# Nanobody variants against a BolA family transcriptional regulator

The target is a BolA family transcriptional regulator from Gammaproteobacteria.

Target sequence: MRMDYYSDQIEKAITGAKADVTGDGSKFEALVISDSFNSLSTLKRHKLVYAVLDEHIKTGAIHALSIKAFTADEWRDKQSAS

Starting nanobody, numbered sequentially along the chain: QVQLVESGGALVQPGGSLRLSCAASGFTYENISFRWYRQAPGKEREWVAGIFIVFGSTKYEDSVKGRFTISRDDARNTVYLQMNSLKPEDTAVYYCAKLVYTPSGNLPTYWGQGTQVTVSS

Predicted complex (target, then binder):
Amino acid sequence: MRMDYYSDQIEKAITGAKADVTGDGSKFEALVISDSFNSLSTLKRHKLVYAVLDEHIKTGAIHALSIKAFTADEWRDKQSAS
Amino acid sequence: QVQLVESGGALVQPGGSLRLSCAASGFTYENISFRWYRQAPGKEREWVAGIFIVFGSTKYEDSVKGRFTISRDDARNTVYLQMNSLKPEDTAVYYCAKLVYTPSGNLPTYWGQGTQVTVSS
């Protein structure tokens, strides 16, 4: 389906990434987990994801994109930190 | 072993309602999203509704907005799809799917076997 397509594009473009993208046809949310984000700021991580989907943003297929980008360790620690 | 079991599919008249259930068992991994898909004869499987836990959101495909409601009961490890104002074009096998994050760093999707919904007079 269309959501799987965006997830697949992220996973192909960002080494080792696992992604889950969900949306309502115009506004999308993306969870991306990759160790390629090590030593990268949140802003740089988001820019990498935006770059993968840039064509779809430019064409208007994606009107808004919210991103949560983590390394594997950050994701694990986030769940145990609460 | 992990398992998803759908139930609640039935034959119903147009305008009717059904509630589908998706019971999960054996899962110890962190839940990322819950989704309902459907597949009508001769068509590709299509996404219907989803809960995206990380963002605290629910979303619906345009053709079901206002008619279908996805919800969950964490105590029972069950996700529901309330389907109201059913139309013949809603006829399909409905699949629930759960996306989890594993310790090995994967985001696998687990699927149920499906439940048949038929809307016909």

All structures and binding effects described here are computed rather than measured.

## Phe55→Ile

Phe55→Ile, in the nanobody's CDR2, is predicted to weaken binding greatly relative to the starting design, our initial reference. The phenylalanine ring lies across target Glu29, Ala30, Ser66, Ile67 and Lys68, whereas the isoleucine candidate has no reliable modelled position. A shorter, branched side chain probably cannot cover these strands as a flat ring does.

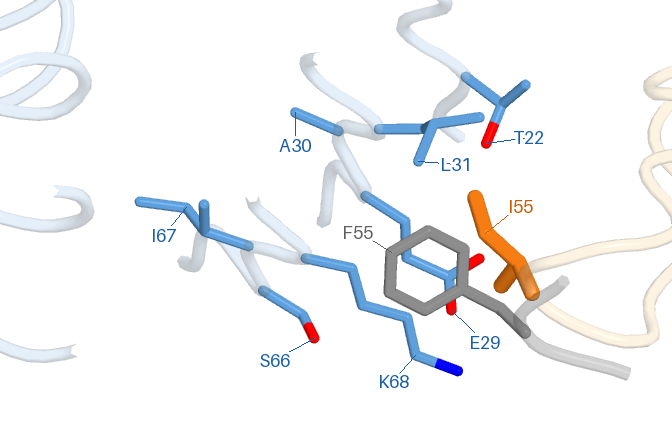
Phe55→Ile near target Glu29, Ala30 and Ser66 to Lys68, with the old side chain gray, the new one orange and target residues blue. These views use one predicted model apiece and draw its polar contacts as dashes; some don't hold up in repeat predictions, and the text doesn't count them.

## Ser33→Asp and Leu107→Arg

Together, Ser33→Asp in CDR1 and Leu107→Arg in CDR3 are predicted to weaken binding sharply. In the reference, Ser33 hydrogen-bonds to target Asp20, and Leu107 rests on target Lys18 and Ala19. The candidate cannot be placed with confidence. Each mutation brings like charges together, so either could be responsible.

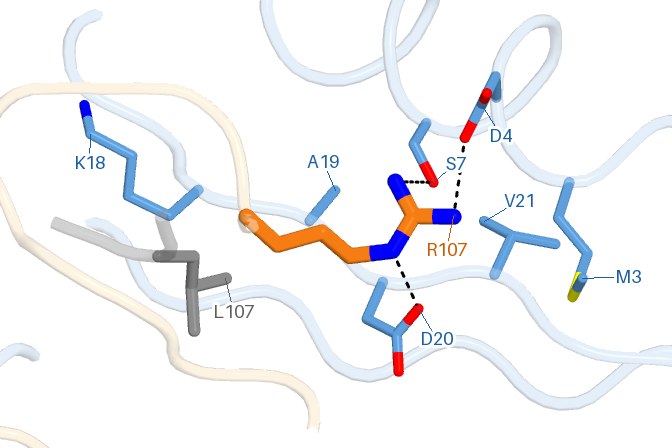
Leu107→Arg beside target Lys18, Ala19 and Asp20.

## Phe52→Trp

Weaker binding is predicted for Phe52→Trp in CDR2. Phenylalanine sits against target Asp20, Thr22, Glu29 and Leu31, a mostly polar patch. With tryptophan the bound arrangement is uncertain, perhaps because the larger ring lacks room.

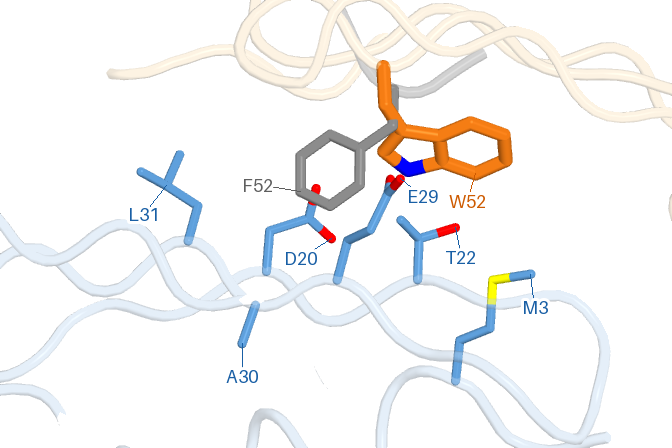
Phe52→Trp among target Asp20, Thr22, Glu29 and Leu31.

## Phe52→Tyr and Val54→Trp

Pairing Phe52→Tyr with Val54→Trp is predicted to weaken binding substantially. Tyrosine adds a hydroxyl at that same patch, while tryptophan replaces a compact valine tucked against target Lys68 and Trp75. No dependable complex emerges. Crowding around CDR2 is plausible, but the two effects cannot be separated.

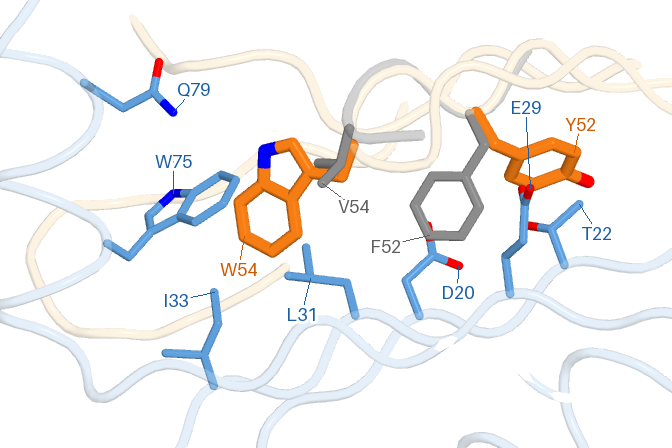
Phe52→Tyr and Val54→Trp overlaid on the reference pose, near target Asp20, Glu29, Leu31 and Trp75.

## Ser33→Arg

Ser33→Arg is predicted to weaken binding by a wide margin. Serine's hydrogen-bond partner, target Asp20, might seem to invite a positive charge, yet the candidate finds no convincing fit. Arginine may be too long here, and binder Arg35 already forms a salt bridge with that aspartate.

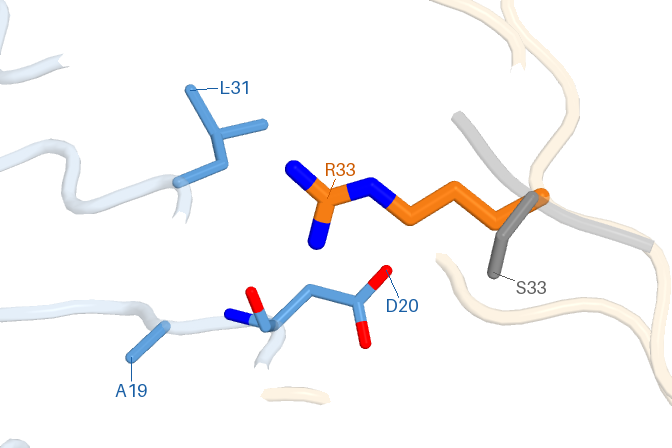
Ser33→Arg laid onto the reference pose, beside target Ala19, Asp20 and Leu31.

## Phe52→Asn

Phe52→Asn is predicted to strengthen binding, and this candidate becomes the reference. The ring's packing gives way to hydrogen bonds with target Thr22 and Glu29, suggesting that a smaller, polar side chain suits this patch.

Other contacts shift too. Binder Val54 trades packing against target Lys68 for a backbone hydrogen bond to it, binder Phe55 reaches target Leu31, and binder Glu30 loses its hydrogen bond to target Gln79. Some of the gain may therefore come from how CDR2 settles.

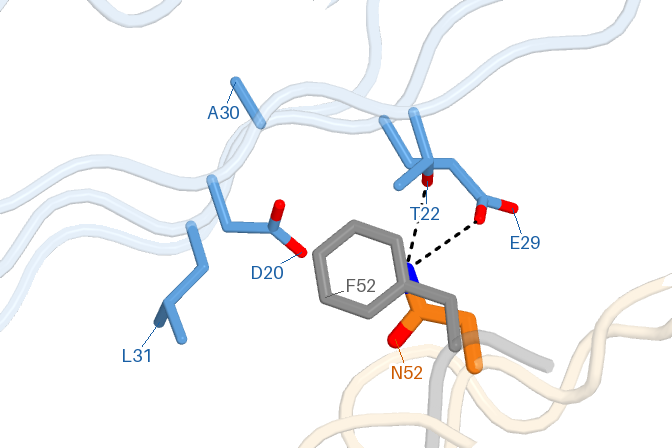
Phe52→Asn with target Asp20, Thr22, Glu29 and Leu31.

## Glu30→Lys and Phe55→Asn

The combination of Glu30→Lys and Phe55→Asn is predicted to weaken binding severely. Glu30, in CDR1, hydrogen-bonds to target Trp75 and leans on both that residue and target Gln79, while Phe55 covers the target's strands. Reversing one charge and removing the ring leaves no trustworthy placement, and either change could contribute.

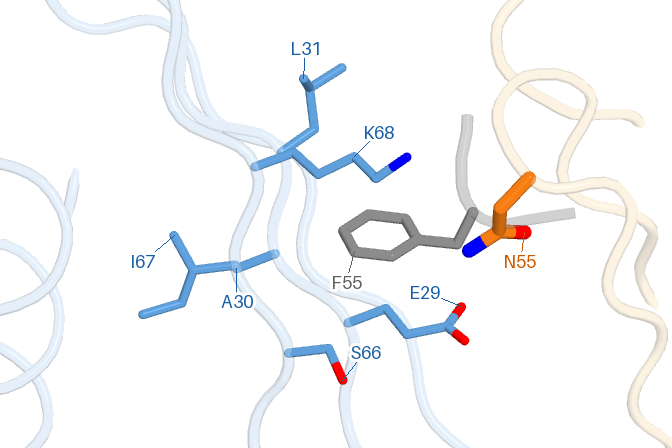
Phe55→Asn superimposed on the reference pose, near target Glu29 to Leu31 and Ser66 to Lys68.

## Arg35→Lys

Arg35→Lys in CDR1 leaves predicted binding essentially unchanged. Both side chains form a salt bridge with target Asp20, so the positive charge seems to matter more than the group carrying it. The reference keeps arginine.

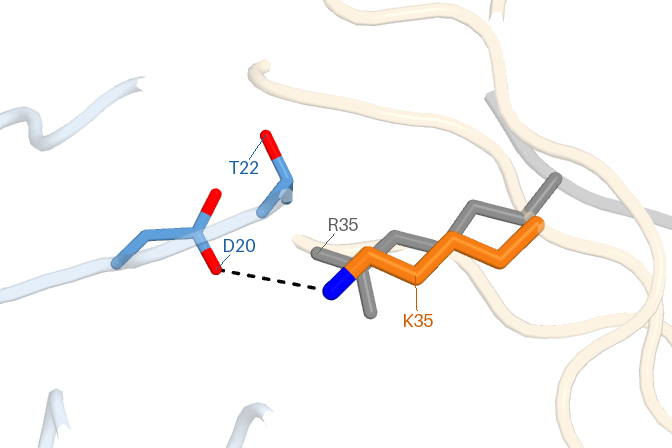
Arg35→Lys next to target Asp20 and Thr22.

## Ser57→Arg

Much weaker binding is predicted with Ser57→Arg in CDR2. Serine hydrogen-bonds to target Glu29, but with arginine the nanobody's position becomes unclear. Opposite charges help only if the geometry allows, and a gap that fits a hydroxyl may not accept a long side chain.

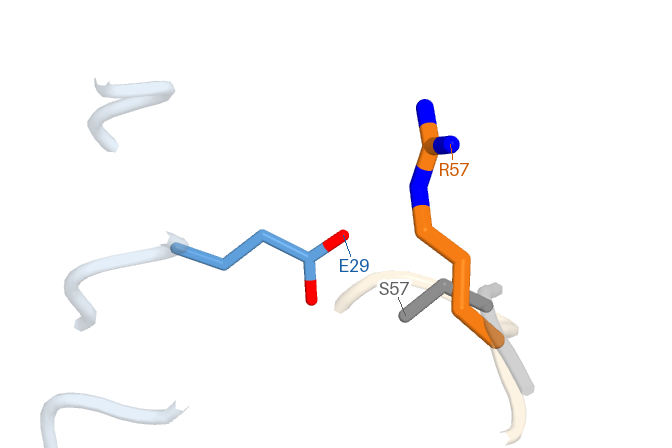
Ser57→Arg beside target Glu29.

## Phe55→Val

Phe55→Val is predicted to weaken binding greatly. The reference ring spans target Glu29 to Leu31 and Ser66 to Lys68, while valine yields no reliable complex. As with isoleucine, being hydrophobic appears insufficient without the ring's reach and shape.

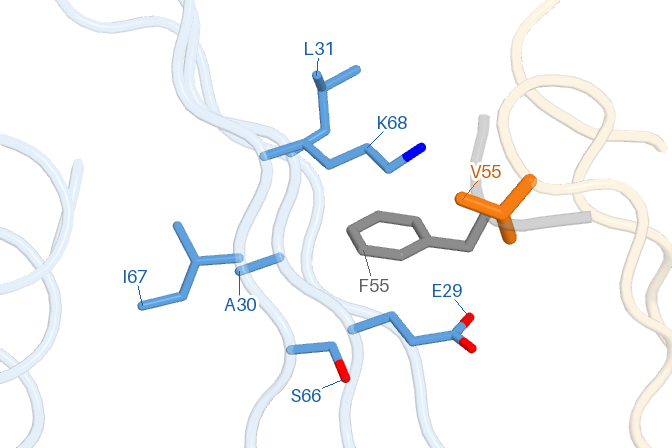
Phe55→Val overlaid on the reference pose, with target Glu29 to Leu31 and Ser66 to Lys68.

## Tyr101→Met and Leu107→Tyr

Introducing Tyr101→Met with Leu107→Tyr is predicted to weaken binding sharply. In the reference CDR3, Tyr101 nestles against target Ile33 and Trp75, and Leu107 against target Lys18 and Ala19. The candidate's contacts cannot be assigned confidently. Losing a ring at one site or adding one at the other could spoil the fit.

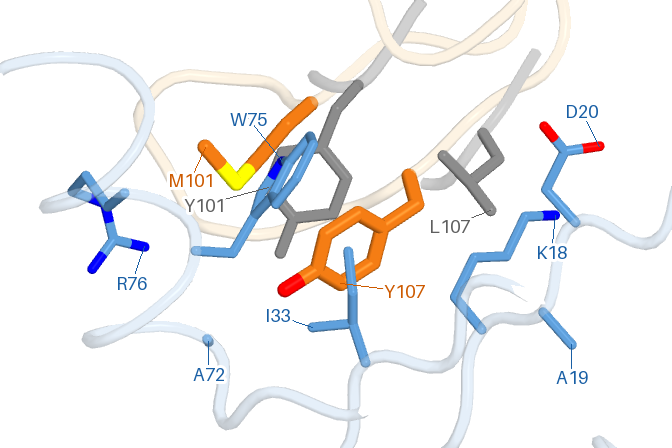
Tyr101→Met and Leu107→Tyr near target Lys18, Ala19, Ile33 and Trp75.

## Ser57→Lys

For Ser57→Lys, the prediction is a large weakening of binding. Lysine only grazes target Glu29, where serine makes a hydrogen bond, and binder Lys59 also loses its contact with that glutamate. Taken with the arginine result, this suggests that a short hydrogen-bond donor serves better here than a long, positive side chain.

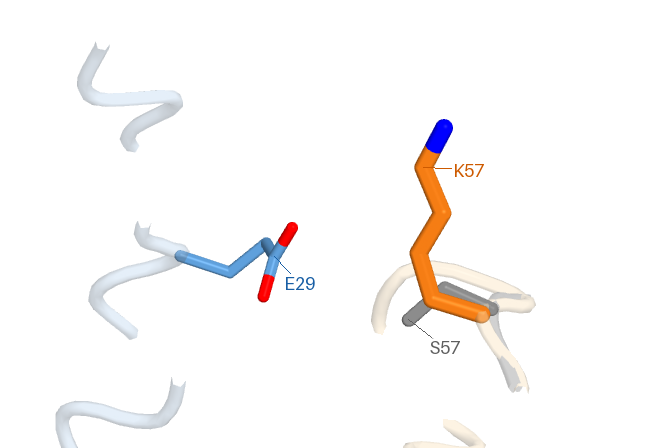
Ser57→Lys alongside target Glu29.

## Gly105→Asp and Asn106→Phe

Gly105→Asp and Asn106→Phe, both in CDR3, are jointly predicted to weaken binding substantially. Both original residues only skim target Lys18. Aspartate does likewise, while phenylalanine now lies against it. These contacts do not explain the loss, though replacing a flexible glycine might strain the loop.

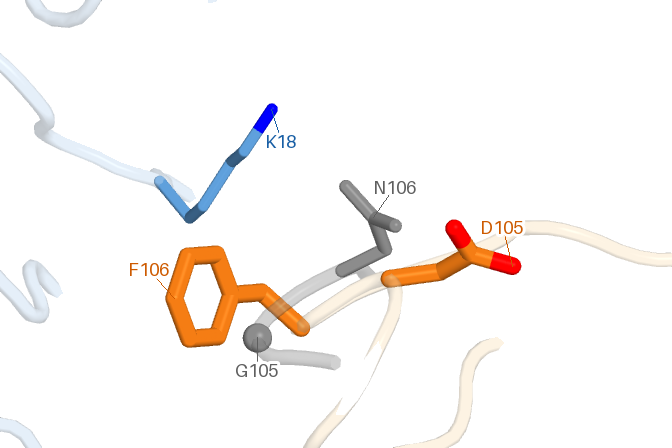
Gly105→Asp and Asn106→Phe by target Lys18.

## Glu30→Asp and Asn52→Ser

Glu30→Asp together with Asn52→Ser is predicted to strengthen binding, so both pass into the new reference. Asp30 preserves the hydrogen bond to target Trp75 and the packing against target Trp75 and Gln79. Ser52 gives up asparagine's hydrogen bonds and makes only marginal contact with target Glu29.

Those bonds thus appear dispensable. Both side chains become shorter, which may ease the fit, but the contacts do not account for the gain and neither mutation can be credited alone.

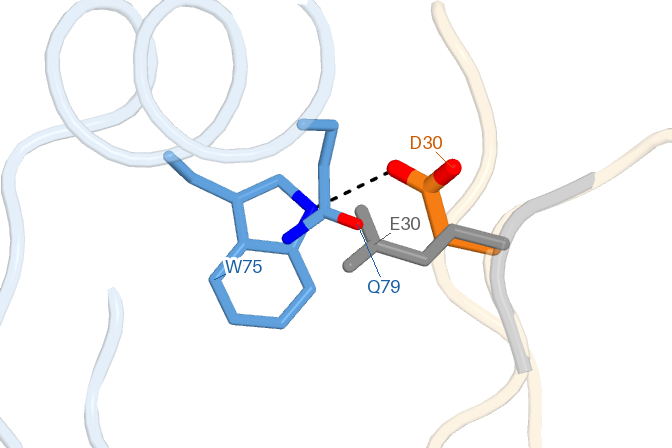
Glu30→Asp with target Trp75 and Gln79.

## Gly105→Tyr

Gly105→Tyr is predicted to weaken binding. Glycine hardly meets target Lys18, whereas tyrosine rests on target Ala72 and hydrogen-bonds to target Arg76 in a helix. The added contacts look favorable, so the cost presumably lies elsewhere, perhaps in the backbone conformation.

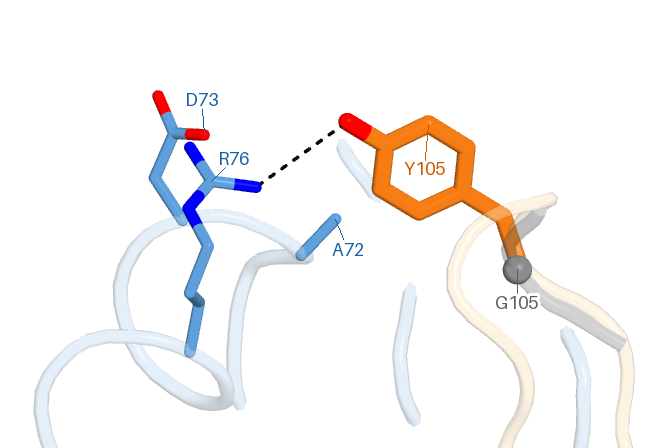
Gly105→Tyr near target Ala72, Asp73 and Arg76.

## Asp30→Trp and Phe55→Trp

With Asp30→Trp and Phe55→Trp, binding is predicted to weaken severely. Trp30 still touches target Gln79 but loses the hydrogen bond and packing with target Trp75. Trp55 keeps most of phenylalanine's partners but misses target Leu31. Elsewhere, binder Lys59 loses contact with target Glu29, while binder Arg35 gains a salt bridge to target Asp4. The losses apparently outweigh that gain, though each mutation's share is unknown.

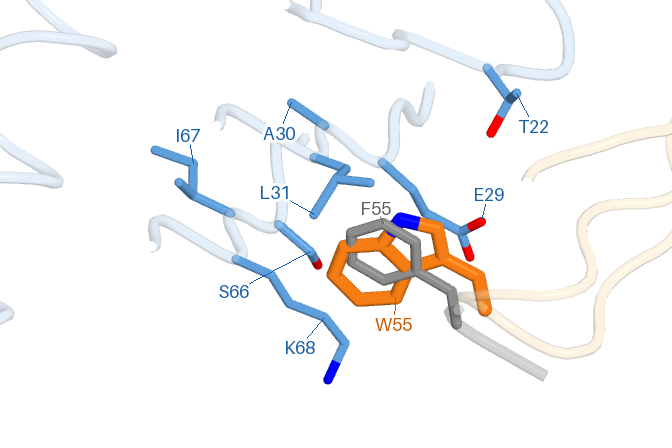
Phe55→Trp among target Glu29 to Leu31 and Ser66 to Lys68.

## Phe55→Leu

Far weaker binding is predicted for Phe55→Leu. The ring's broad contact with the target strands around Ala30 and Ile67 gives way to an uncertain placement. Leucine branches farther from the backbone than isoleucine or valine, so their shared shortcoming is probably the absence of a flat aromatic face.

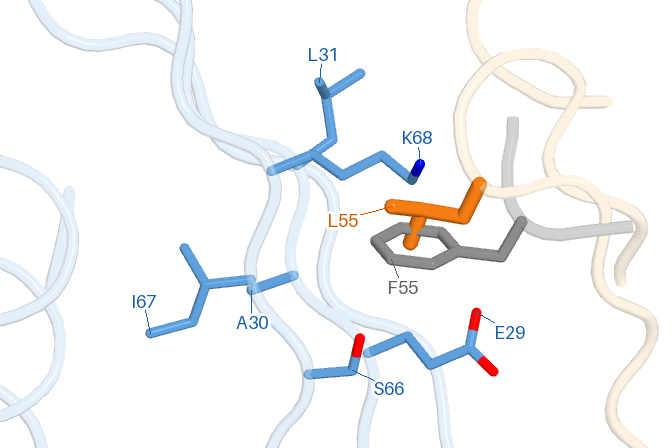
Phe55→Leu beside target Glu29 to Leu31 and Ser66 to Lys68.

## Gly105→Trp

Gly105→Trp is predicted to weaken binding greatly. In place of glycine's glancing contact with target Lys18, tryptophan presses against target Asp35 and Ala72. Extra contact again fails to help, consistent with a loop that needs glycine's small size or backbone freedom.

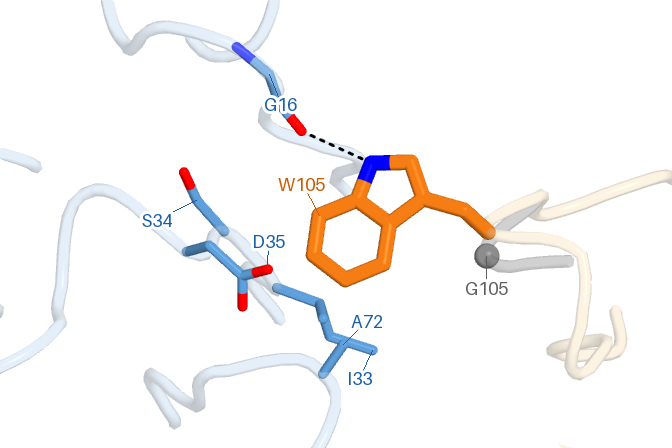
Gly105→Trp near target Ile33, Asp35 and Ala72.

## Asn106→Tyr

The Asn106→Tyr mutation is predicted to weaken binding. Either side chain merely brushes target Lys18, and binder Ile32 gains a contact with target Asp20. Nothing in these contacts explains the decline.

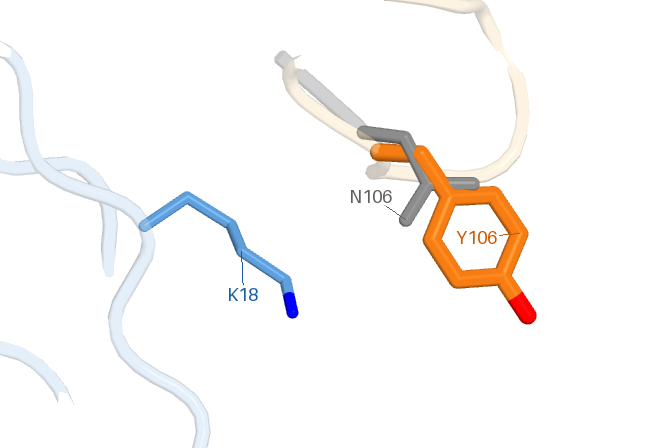
Asn106→Tyr next to target Lys18.

## The resulting design: Glu30→Asp and Phe52→Ser

The best design in the series carries Glu30→Asp and Phe52→Ser, the latter by way of asparagine. It is predicted to bind far more strongly than the start, with moderate confidence in its modelled interface.

Final nanobody: QVQLVESGGALVQPGGSLRLSCAASGFTYDNISFRWYRQAPGKEREWVAGISIVFGSTKYEDSVKGRFTISRDDARNTVYLQMNSLKPEDTAVYYCAKLVYTPSGNLPTYWGQGTQVTVSS

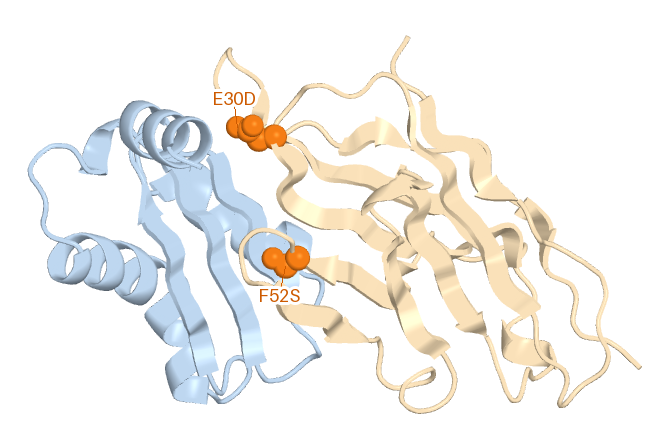
The whole final complex, with the target pale blue, the binder pale orange and the changed side chains, Asp30 and Ser52, as orange spheres.

## What this target wants from a binder

The predictions favor phenylalanine at binder position 55, spread across the target's strands, with a small polar residue at 52. Nearby, they favor a short hydrogen-bond donor at 57 for target Glu29. Arginine and lysine at 35 pair about equally well with target Asp20.

The favored design also surrounds target Trp75 with an acidic residue at 30 and the hydrophobic surfaces of binder Ile32, Val54 and Tyr101. Binder Lys59 forms a salt bridge with target Glu29, and binder Leu107 covers target Lys18 and Ala19. No candidate isolates these positions, so their preferences are less certain.

The predictions argue against aliphatic replacements at 55, bulky rings at 52, long positive side chains at 33 or 57, and aromatics at 105 or 106, where glycine and asparagine fare best. On this surface, matching size and shape appears to count for more than adding an opposite charge or another contact.